# Reading a nanobody interface on a Malassezia HIT domain

Let's begin with an arginine. It sits in a loop of our target, a HIT domain-containing protein from Malassezia, and offers a binder a positive charge, a long stem to lie against and a backbone to hydrogen-bond with.

Here is the target: MTSHLLDRLKSHDDRRMPRGECVFCDIIERRQPAYIVAETDDVIAFLDVLPIRAGHTLVVPKSHVKSISDLSPKQSASLMLNVVSVARTMEKAFGITGLQVAANQEYAQAVDHVHFHIVPAPLPSGSSSPLEKYNTQGTLQLMGRRDELGDEEGEDLANRMRTATGTLAKL

And here is the starting nanobody: QVQLVETGGGLVQPGGSLRLSCTASGFTVSKFTSTWYRQAPGKQRELVAVIRPESGSTNYTDSVRGRFTISRDNTKNMVYLQMNSLKPEDTAVYYCNVLSPLSWGQGTQVTVSS

Here is the predicted structure of the unmutated complex.
């Protein structure tokens, strides 16, 4: 028996996909577990299960919208306010100042529901951050590059990708 | 760490009232959507009531609307379910849930019987 109670709280702009059709909608509707770290009426944030680095967090609008360019102004404002709020929380909780914020549209978008990645930067040597005990390596590959890739860099990055599994340890 | 403990169940006659409490520890309960679920013998667990974190807006399954009220006390970090005009069909184990559908406590038994 599927509960419709959370669905019935929907406003005109609160679209949800049925069970099994969107993992983020399932998390929002509590059909699927997640490490939820923040929530408002319109936005939810939870830890990524395949984190690029420890603390990798997703910030997701509760309404099911596939592409960033399809967000309404109201959705966009609420989402970005919460991206900023989560970033500040991460700085305080983990004692860090470096992080990346990224979202993908179609290209490299694994889930067809808008989500922002907030990824802590690699920790400096001797860090007292709580993240230090989970010591991981990785580069966020969801963000585009601003400058053209040089030949030497291209060779190095391709080699690094081929030797890495491309998968971080699961939680 | 993170725990939710339900209390306040009991045996009550039809038409009676009970107030269920959910005590949260390890996080601030008012910052997340809070829900009450129930499971009657031989039936699937069903969502009963919900309260949103920011607005505090509420909603209820049709069979309890007008009789049950979900609320919270932020100073005690608690969620409540006030149940009035109880019917035998309300007999179930009641669970609160806030963060994860995988972590269910023991719940609190509500039995409505003559």
């Amino acid at each position: 028996m599927t509960s419709h109670l959370l669905d019935r709280l929907k406003s005109h702009d609160d679209r949800r996909m049925p069970r099994g059709e969107c993992v983020f909608c399932d998390i929002i509707e509590r059909r699927q577990p997640a490490y939820i770290v923040a929530e408002t009426d319109d936005v939810i944030a939870f830890l990524d299960v395949l984190p690029i680095r420890a603390g990798h967090t997703l910030v997701v609008p509760k309404s099911h919208v596939k592409s960033i360019s399809d967000l309404s102004p109201k959705q966009s404002a609420s989402l970005m306010l919460n991206v900023v709020s989560v970033a500040r929380t991460m700085e305080k909780a983990f004692g860090i100042t470096g992080l990346q914020v990224a979202a993908n549209q179609e290209y490299a978008q694994a889930v067809d529901h808008v989500h922002f990645h907030i990824v802590p930067a690699p920790l400096p040597s001797g860090s007292s951050s709580p993240l230090e005990k989970y010591n991981t390596q990785g580069t966020l590959q969801l963000m585009g590059r601003r400058d053209e890739l040089g030949d030497e860099e291209g060779e190095d990055l391709a080699n690094r990708m081929r030797t890495a599994t491309g998968t971080l340890a699961k939680l | 760490q993170v725990q939710l403990v339900e209390t306040g169940g009991g045996l009550v006659q039809p038409g009676g009232s009970l107030r269920l409490s959910c005590t949260a520890s390890g996080f601030t309960v008012s910052k997340f959507t809070s829900t009450w679920y129930r499971q009657a013998p031989g039936k699937q667990r069903e969502l009963v009531a919900v309260i949103r974190p920011e607005s505090g807006s509420t909603n209820y399954t049709d069979s309890v609307r007008g009789r049950f009220t979900i609320s919270r006390d932020n100073t005690k970090n608690m969620v409540y379910l006030q149940m009035n005009s109880l019917k035998p069909e309300d007999t179930a184990v009641y669970y609160c849930n806030v963060l994860s559908p995988l972590s269910w406590g023991q719940g609190t038994q509500v039995t409505v019987s003559s």

Everything we will see is computed rather than measured, with effects on binding judged from predicted structures of the complex. Numbering runs sequentially along each chain, without an antibody scheme.

Our arginine is R30. At the start, the binder's CDR3 lies along the target's R30 to P33, CDR1 covers I36 to E39, and CDR2 reaches T40 and D41. Each round makes replacements in the current lead and is compared with it.

## CDR1 and CDR2 along the target's strand

We first change E to K at position 54 and S to R at position 55, and predicted binding is diminished. Both original residues hydrogen-bond to the target's D41. Positive charges look attractive beside an aspartate, yet no reliable pose emerges, so the existing hydrogen bonds may matter more than charge matching.

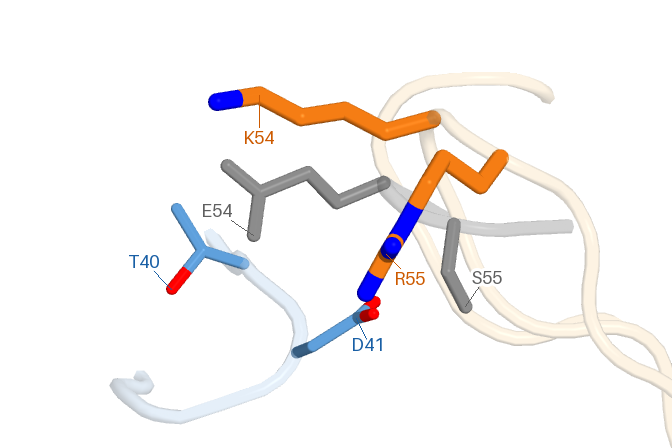
E to K at 54 and S to R at 55 are overlaid on the earlier pose near T40 and D41, with old side chains gray, new ones orange and target residues blue. In every panel, a dashed line is a polar contact in that particular model; the description keeps to bonds found in a majority of the models.

Under F to Y at position 32 and T to H at position 33, the modelled interface becomes much weaker. The binder's F32 rests on the target's I36, V37 and A38, while its T33 hydrogen-bonds to E39. The variant cannot be placed with confidence; perhaps histidine fits poorly where a small hydroxyl serves.

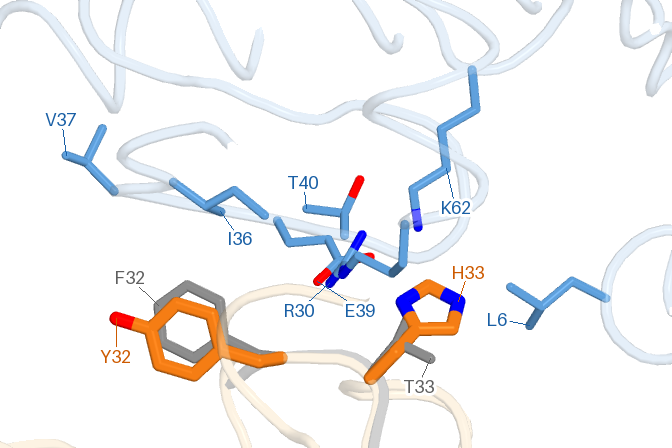
F to Y at 32 and T to H at 33 are overlaid on the earlier pose near the target's I36, V37 and E39.

Next come R to W at position 52 and E to Y at position 54, predicted to be strongly affinity-lowering. The binder's R52 leans on the target's L9, and its E54 holds T40 and D41. With aromatic rings in their place the pose is uncertain, possibly because they crowd a polar patch.

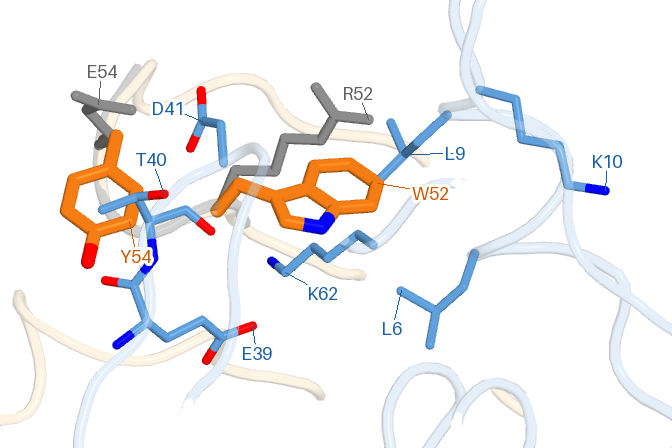
R to W at 52 and E to Y at 54 are overlaid on the earlier pose near the target's L9, T40 and D41.

## CDR3 and the arginine's loop

With R to Q at position 52 and P to S at position 101, we expect a large loss of affinity. The arginine's contact with the target's L9 and the proline's with R30, Q32 and P33 are both at stake. No dependable pose remains to tell us which matters.

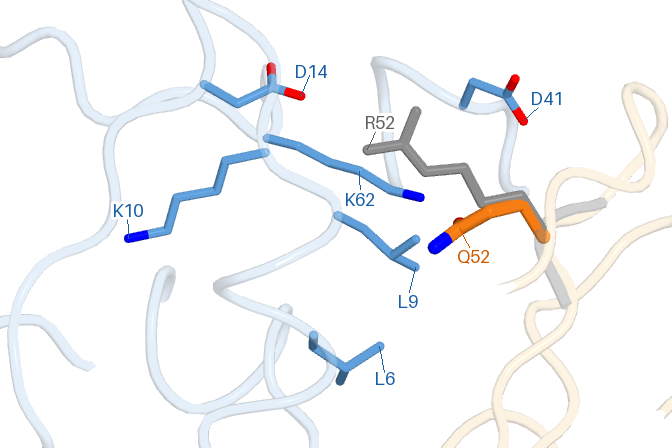
R to Q at 52 is overlaid on the earlier pose near the target's L9, D14 and D41.

With P to R at position 101 and L to E at position 102, predicted affinity rises. The new arginine lies along the target's P33, A34 and Y35, hydrogen-bonds to Y35 and forms salt bridges with D151 and E155. The glutamate gives up leucine's contact with P33, while the binder's S100 gains a hydrogen bond to the A34 backbone. Reaching that acidic patch plausibly drives the gain, and this becomes the current lead.

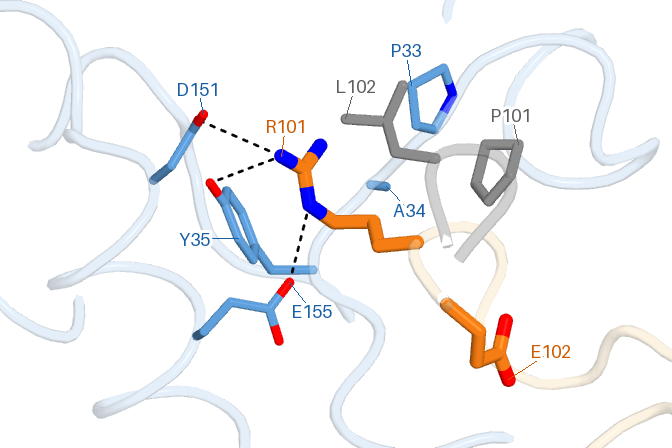
P to R at 101 and L to E at 102 appear by the target's Y35, D151 and E155, with the old binder overlaid on the new pose.

Now take R to S at position 52 and L to Y at position 99: computed binding is diminished. Serine drops the arginine's contacts with the target's L9 and D41. Leucine rests on the target's R162, whereas tyrosine meets V23, D48 and V49. The binder has moved to a different pose, so these contacts are no simple addition to the old interface.

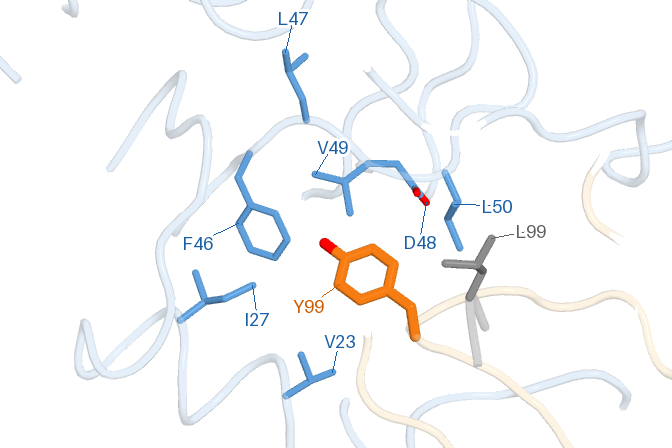
L to Y at 99 appears by the target's V23, D48 and V49, with the old binder overlaid on the new pose.

Under S to A at position 100 and E to R at position 102, the predicted interface becomes stronger. Alanine nestles against the target's P33 and I36 and pairs with A34, backbone to backbone. Where glutamate had no steady partner, arginine covers P33 and bridges to D151. The binder's R101 lets go of D151 and its packing on Y35, and its framework Y37 gains a hydrogen bond to the E29 backbone. Both replacements appear to suit their neighbours, and we carry them forward.

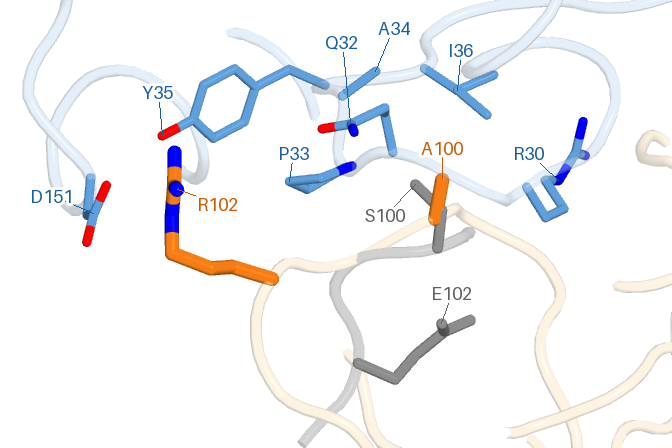
S to A at 100 and E to R at 102 appear by the target's P33, A34, I36 and D151.

## CDR1 and its neighbours

The variant with F to N at position 32 and V to I at position 98 is predicted to be sharply affinity-lowering. The binder's F32, now also touching the target's R162, provides a broad nonpolar face that asparagine lacks. Its V98 holds R30 through the backbone, which isoleucine could also do. That points toward the missing ring, though without a credible pose we are only inferring.

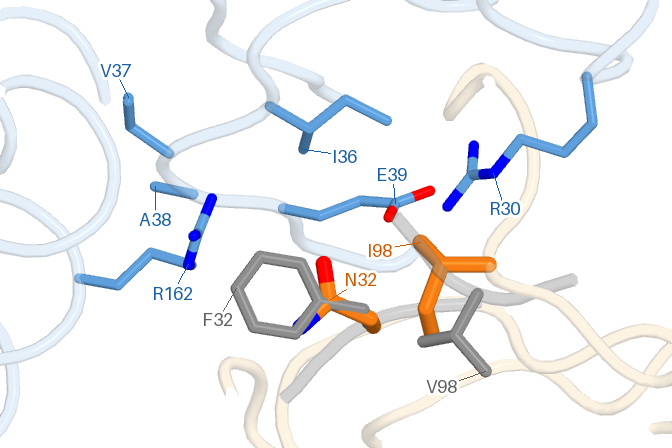
F to N at 32 and V to I at 98 are overlaid on the earlier pose near the target's R30, I36 and R162.

With T to S at position 35 and R to V at position 52, the binder is expected to lose much of its affinity. The threonine only grazes the target's R30, but the arginine now bridges to D14 and lies against D41. Valine has neither its reach nor its charge, which may be why no convincing pose appears.

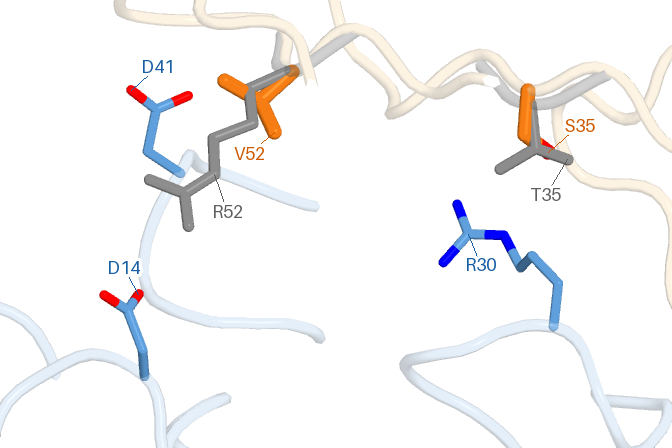
T to S at 35 and R to V at 52 are overlaid on the earlier pose near the target's D14, R30 and D41.

With F to Y at position 32 and S to Y at position 55, modelled affinity falls. Y32 keeps most of phenylalanine's packing and hydrogen-bonds to the target's V37 backbone, but Y55 loses serine's side-chain bond to D41. The binder's T33 and Y37 also release the target's K62 and E29, respectively. The new bond seemingly cannot repay these losses.

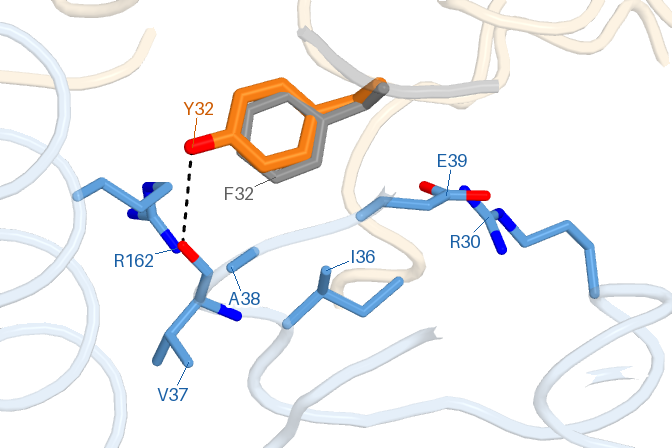
F to Y at 32 appears by the target's I36, V37, A38 and R162.

Change K to R at position 31 and R to P at position 101, and predicted binding is enhanced. Lysine only brushes the target's E39, T165 and G166, whereas arginine settles on G166. The restored proline gives up the salt bridge to E155 and just skims P33. The contacts do not readily explain the gain, although proline may stiffen the loop. This is now the current lead.

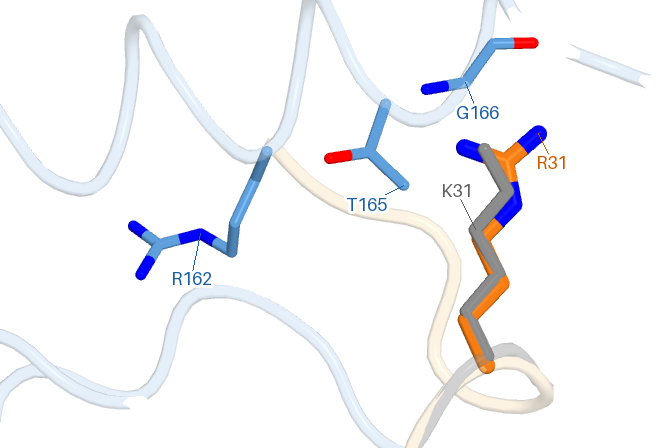
K to R at 31 appears by the target's R162, T165 and G166.

## CDR3 and the edges of the site

Under E to Y at position 54 and L to D at position 99, the computed interface becomes far weaker. We remove the glutamate that grips the target's T40 and D41, and the leucine resting on R162. Aspartate might pair with that arginine, but no trustworthy pose supports the idea.

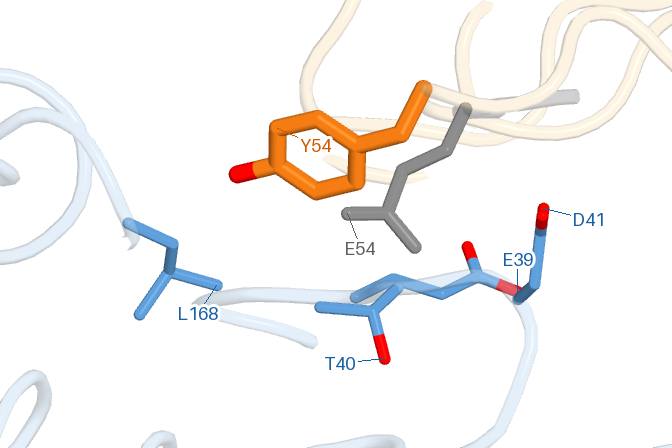
E to Y at 54 appears by the target's E39, T40 and D41.

N to W at position 97 with L to K at position 99 is predicted to be strongly affinity-lowering. The asparagine lies against the target's R30, and the leucine against R162. The pose becomes uncertain, perhaps because tryptophan needs too much room or because lysine, like the aspartate before it, replaces nonpolar packing with charge.

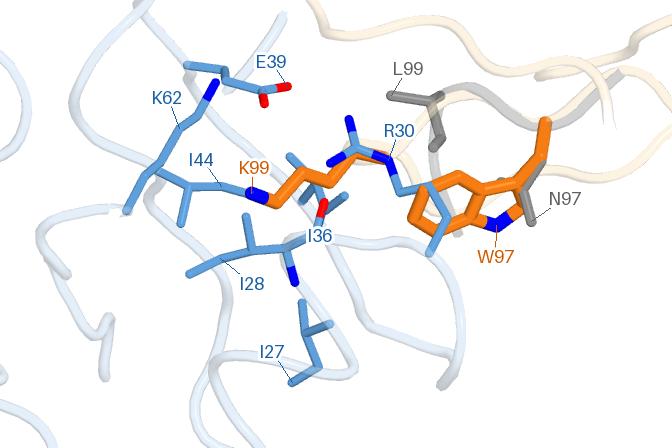
N to W at 97 and L to K at 99 are overlaid on the earlier pose near the target's R30, I36 and E39.

With P to V at position 53 and A to Y at position 100, we expect a steep loss of affinity. Valine keeps proline's contacts with the target's E39 and T40 and adds D41. Tyrosine spreads over the target's R30 to P33, but abandons I36 and the backbone pairing with A34. Despite new contacts elsewhere, the binder's N97 leaves R30 and its T33 releases K62. The ring probably pushes CDR3 out of its close fit.

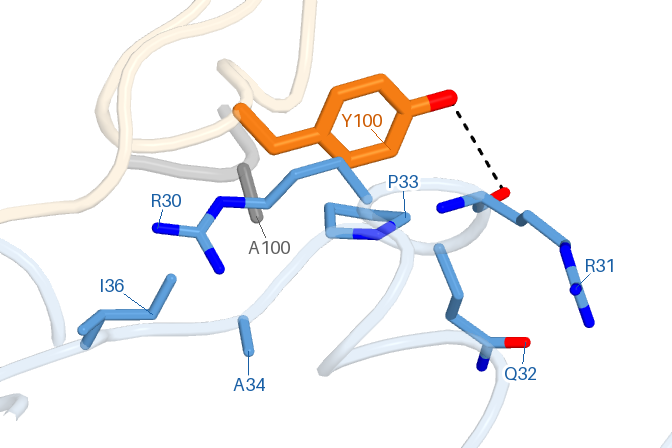
A to Y at 100 appears by the target's R30 to A34 and I36.

With E to M at position 54 and R to W at position 102, predicted affinity falls sharply. Methionine cannot reproduce glutamate's side-chain hydrogen bonding at the target's D41, and tryptophan cannot form a salt bridge with D151. Either loss could explain why the model finds no secure placement.

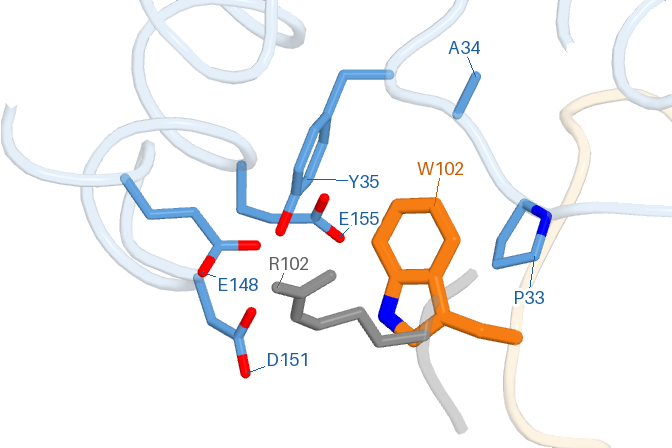
R to W at 102 appears by the target's P33, D151 and E155.

Change R to D at position 31 and T to D at position 35, and modelled binding is greatly diminished. D31 trades the target's G166 for T165 and a salt bridge to K170, while D35 turns a glancing contact with R30 into a salt bridge. The binder's T33 again loses K62. The contacts explain little here; stripping water from the new charges may cost more than their pairing returns.

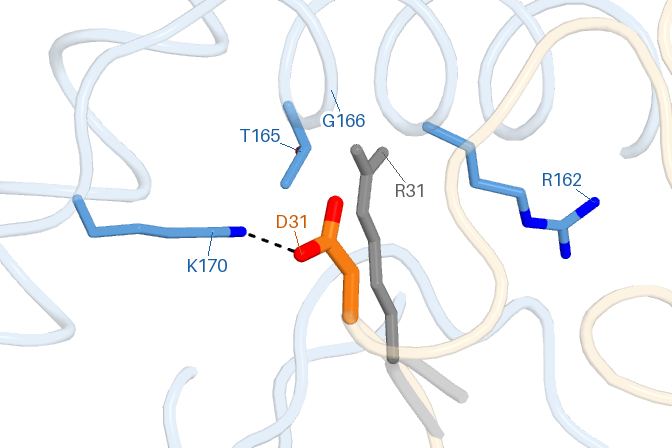
R to D at 31 appears by the target's T165, G166 and K170.

## What this target wants

The best design carries K to R at position 31, S to A at position 100 and L to R at position 102. Its interface is confidently modelled, and its predicted binding is far better than the starting design's.

Here is its sequence: QVQLVETGGGLVQPGGSLRLSCTASGFTVSRFTSTWYRQAPGKQRELVAVIRPESGSTNYTDSVRGRFTISRDNTKNMVYLQMNSLKPEDTAVYYCNVLAPRSWGQGTQVTVSS

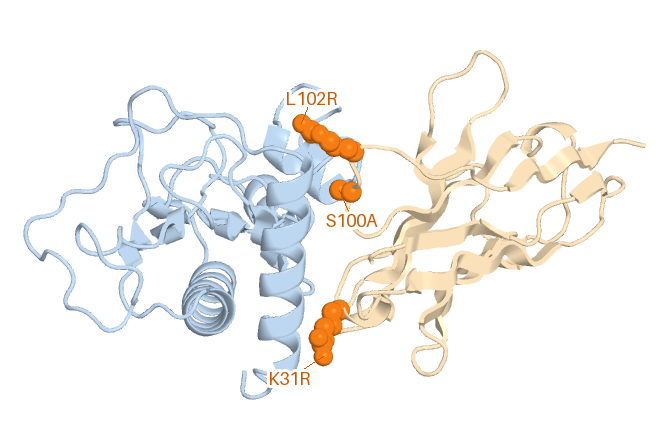
The final complex shows the target in pale blue and the binder in pale orange, with side chains that differ from the start as orange spheres.

Because replacements come in pairs, our lessons about single positions are inferences. In CDR3, the predictions favor a small residue at 100 against the target's P33, A34 and I36, and arginine at 102 reaching D151. They also favor keeping the binder's N97 and V98 against the target's R30, with nonpolar L99 on R162.

In CDR1, they favor arginine at 31 by the target's G166, phenylalanine at 32 over I36 to A38, and threonine at 33 bonding to E39 and K62. In CDR2, they favor the original R52, P53, E54 and S55 along the target's E39 to D42, with R52 now bridging to D42.

What the predictions disfavor is extra bulk in these close-fitting loops, and trading established hydrogen bonds or packing for a charge that merely looks complementary.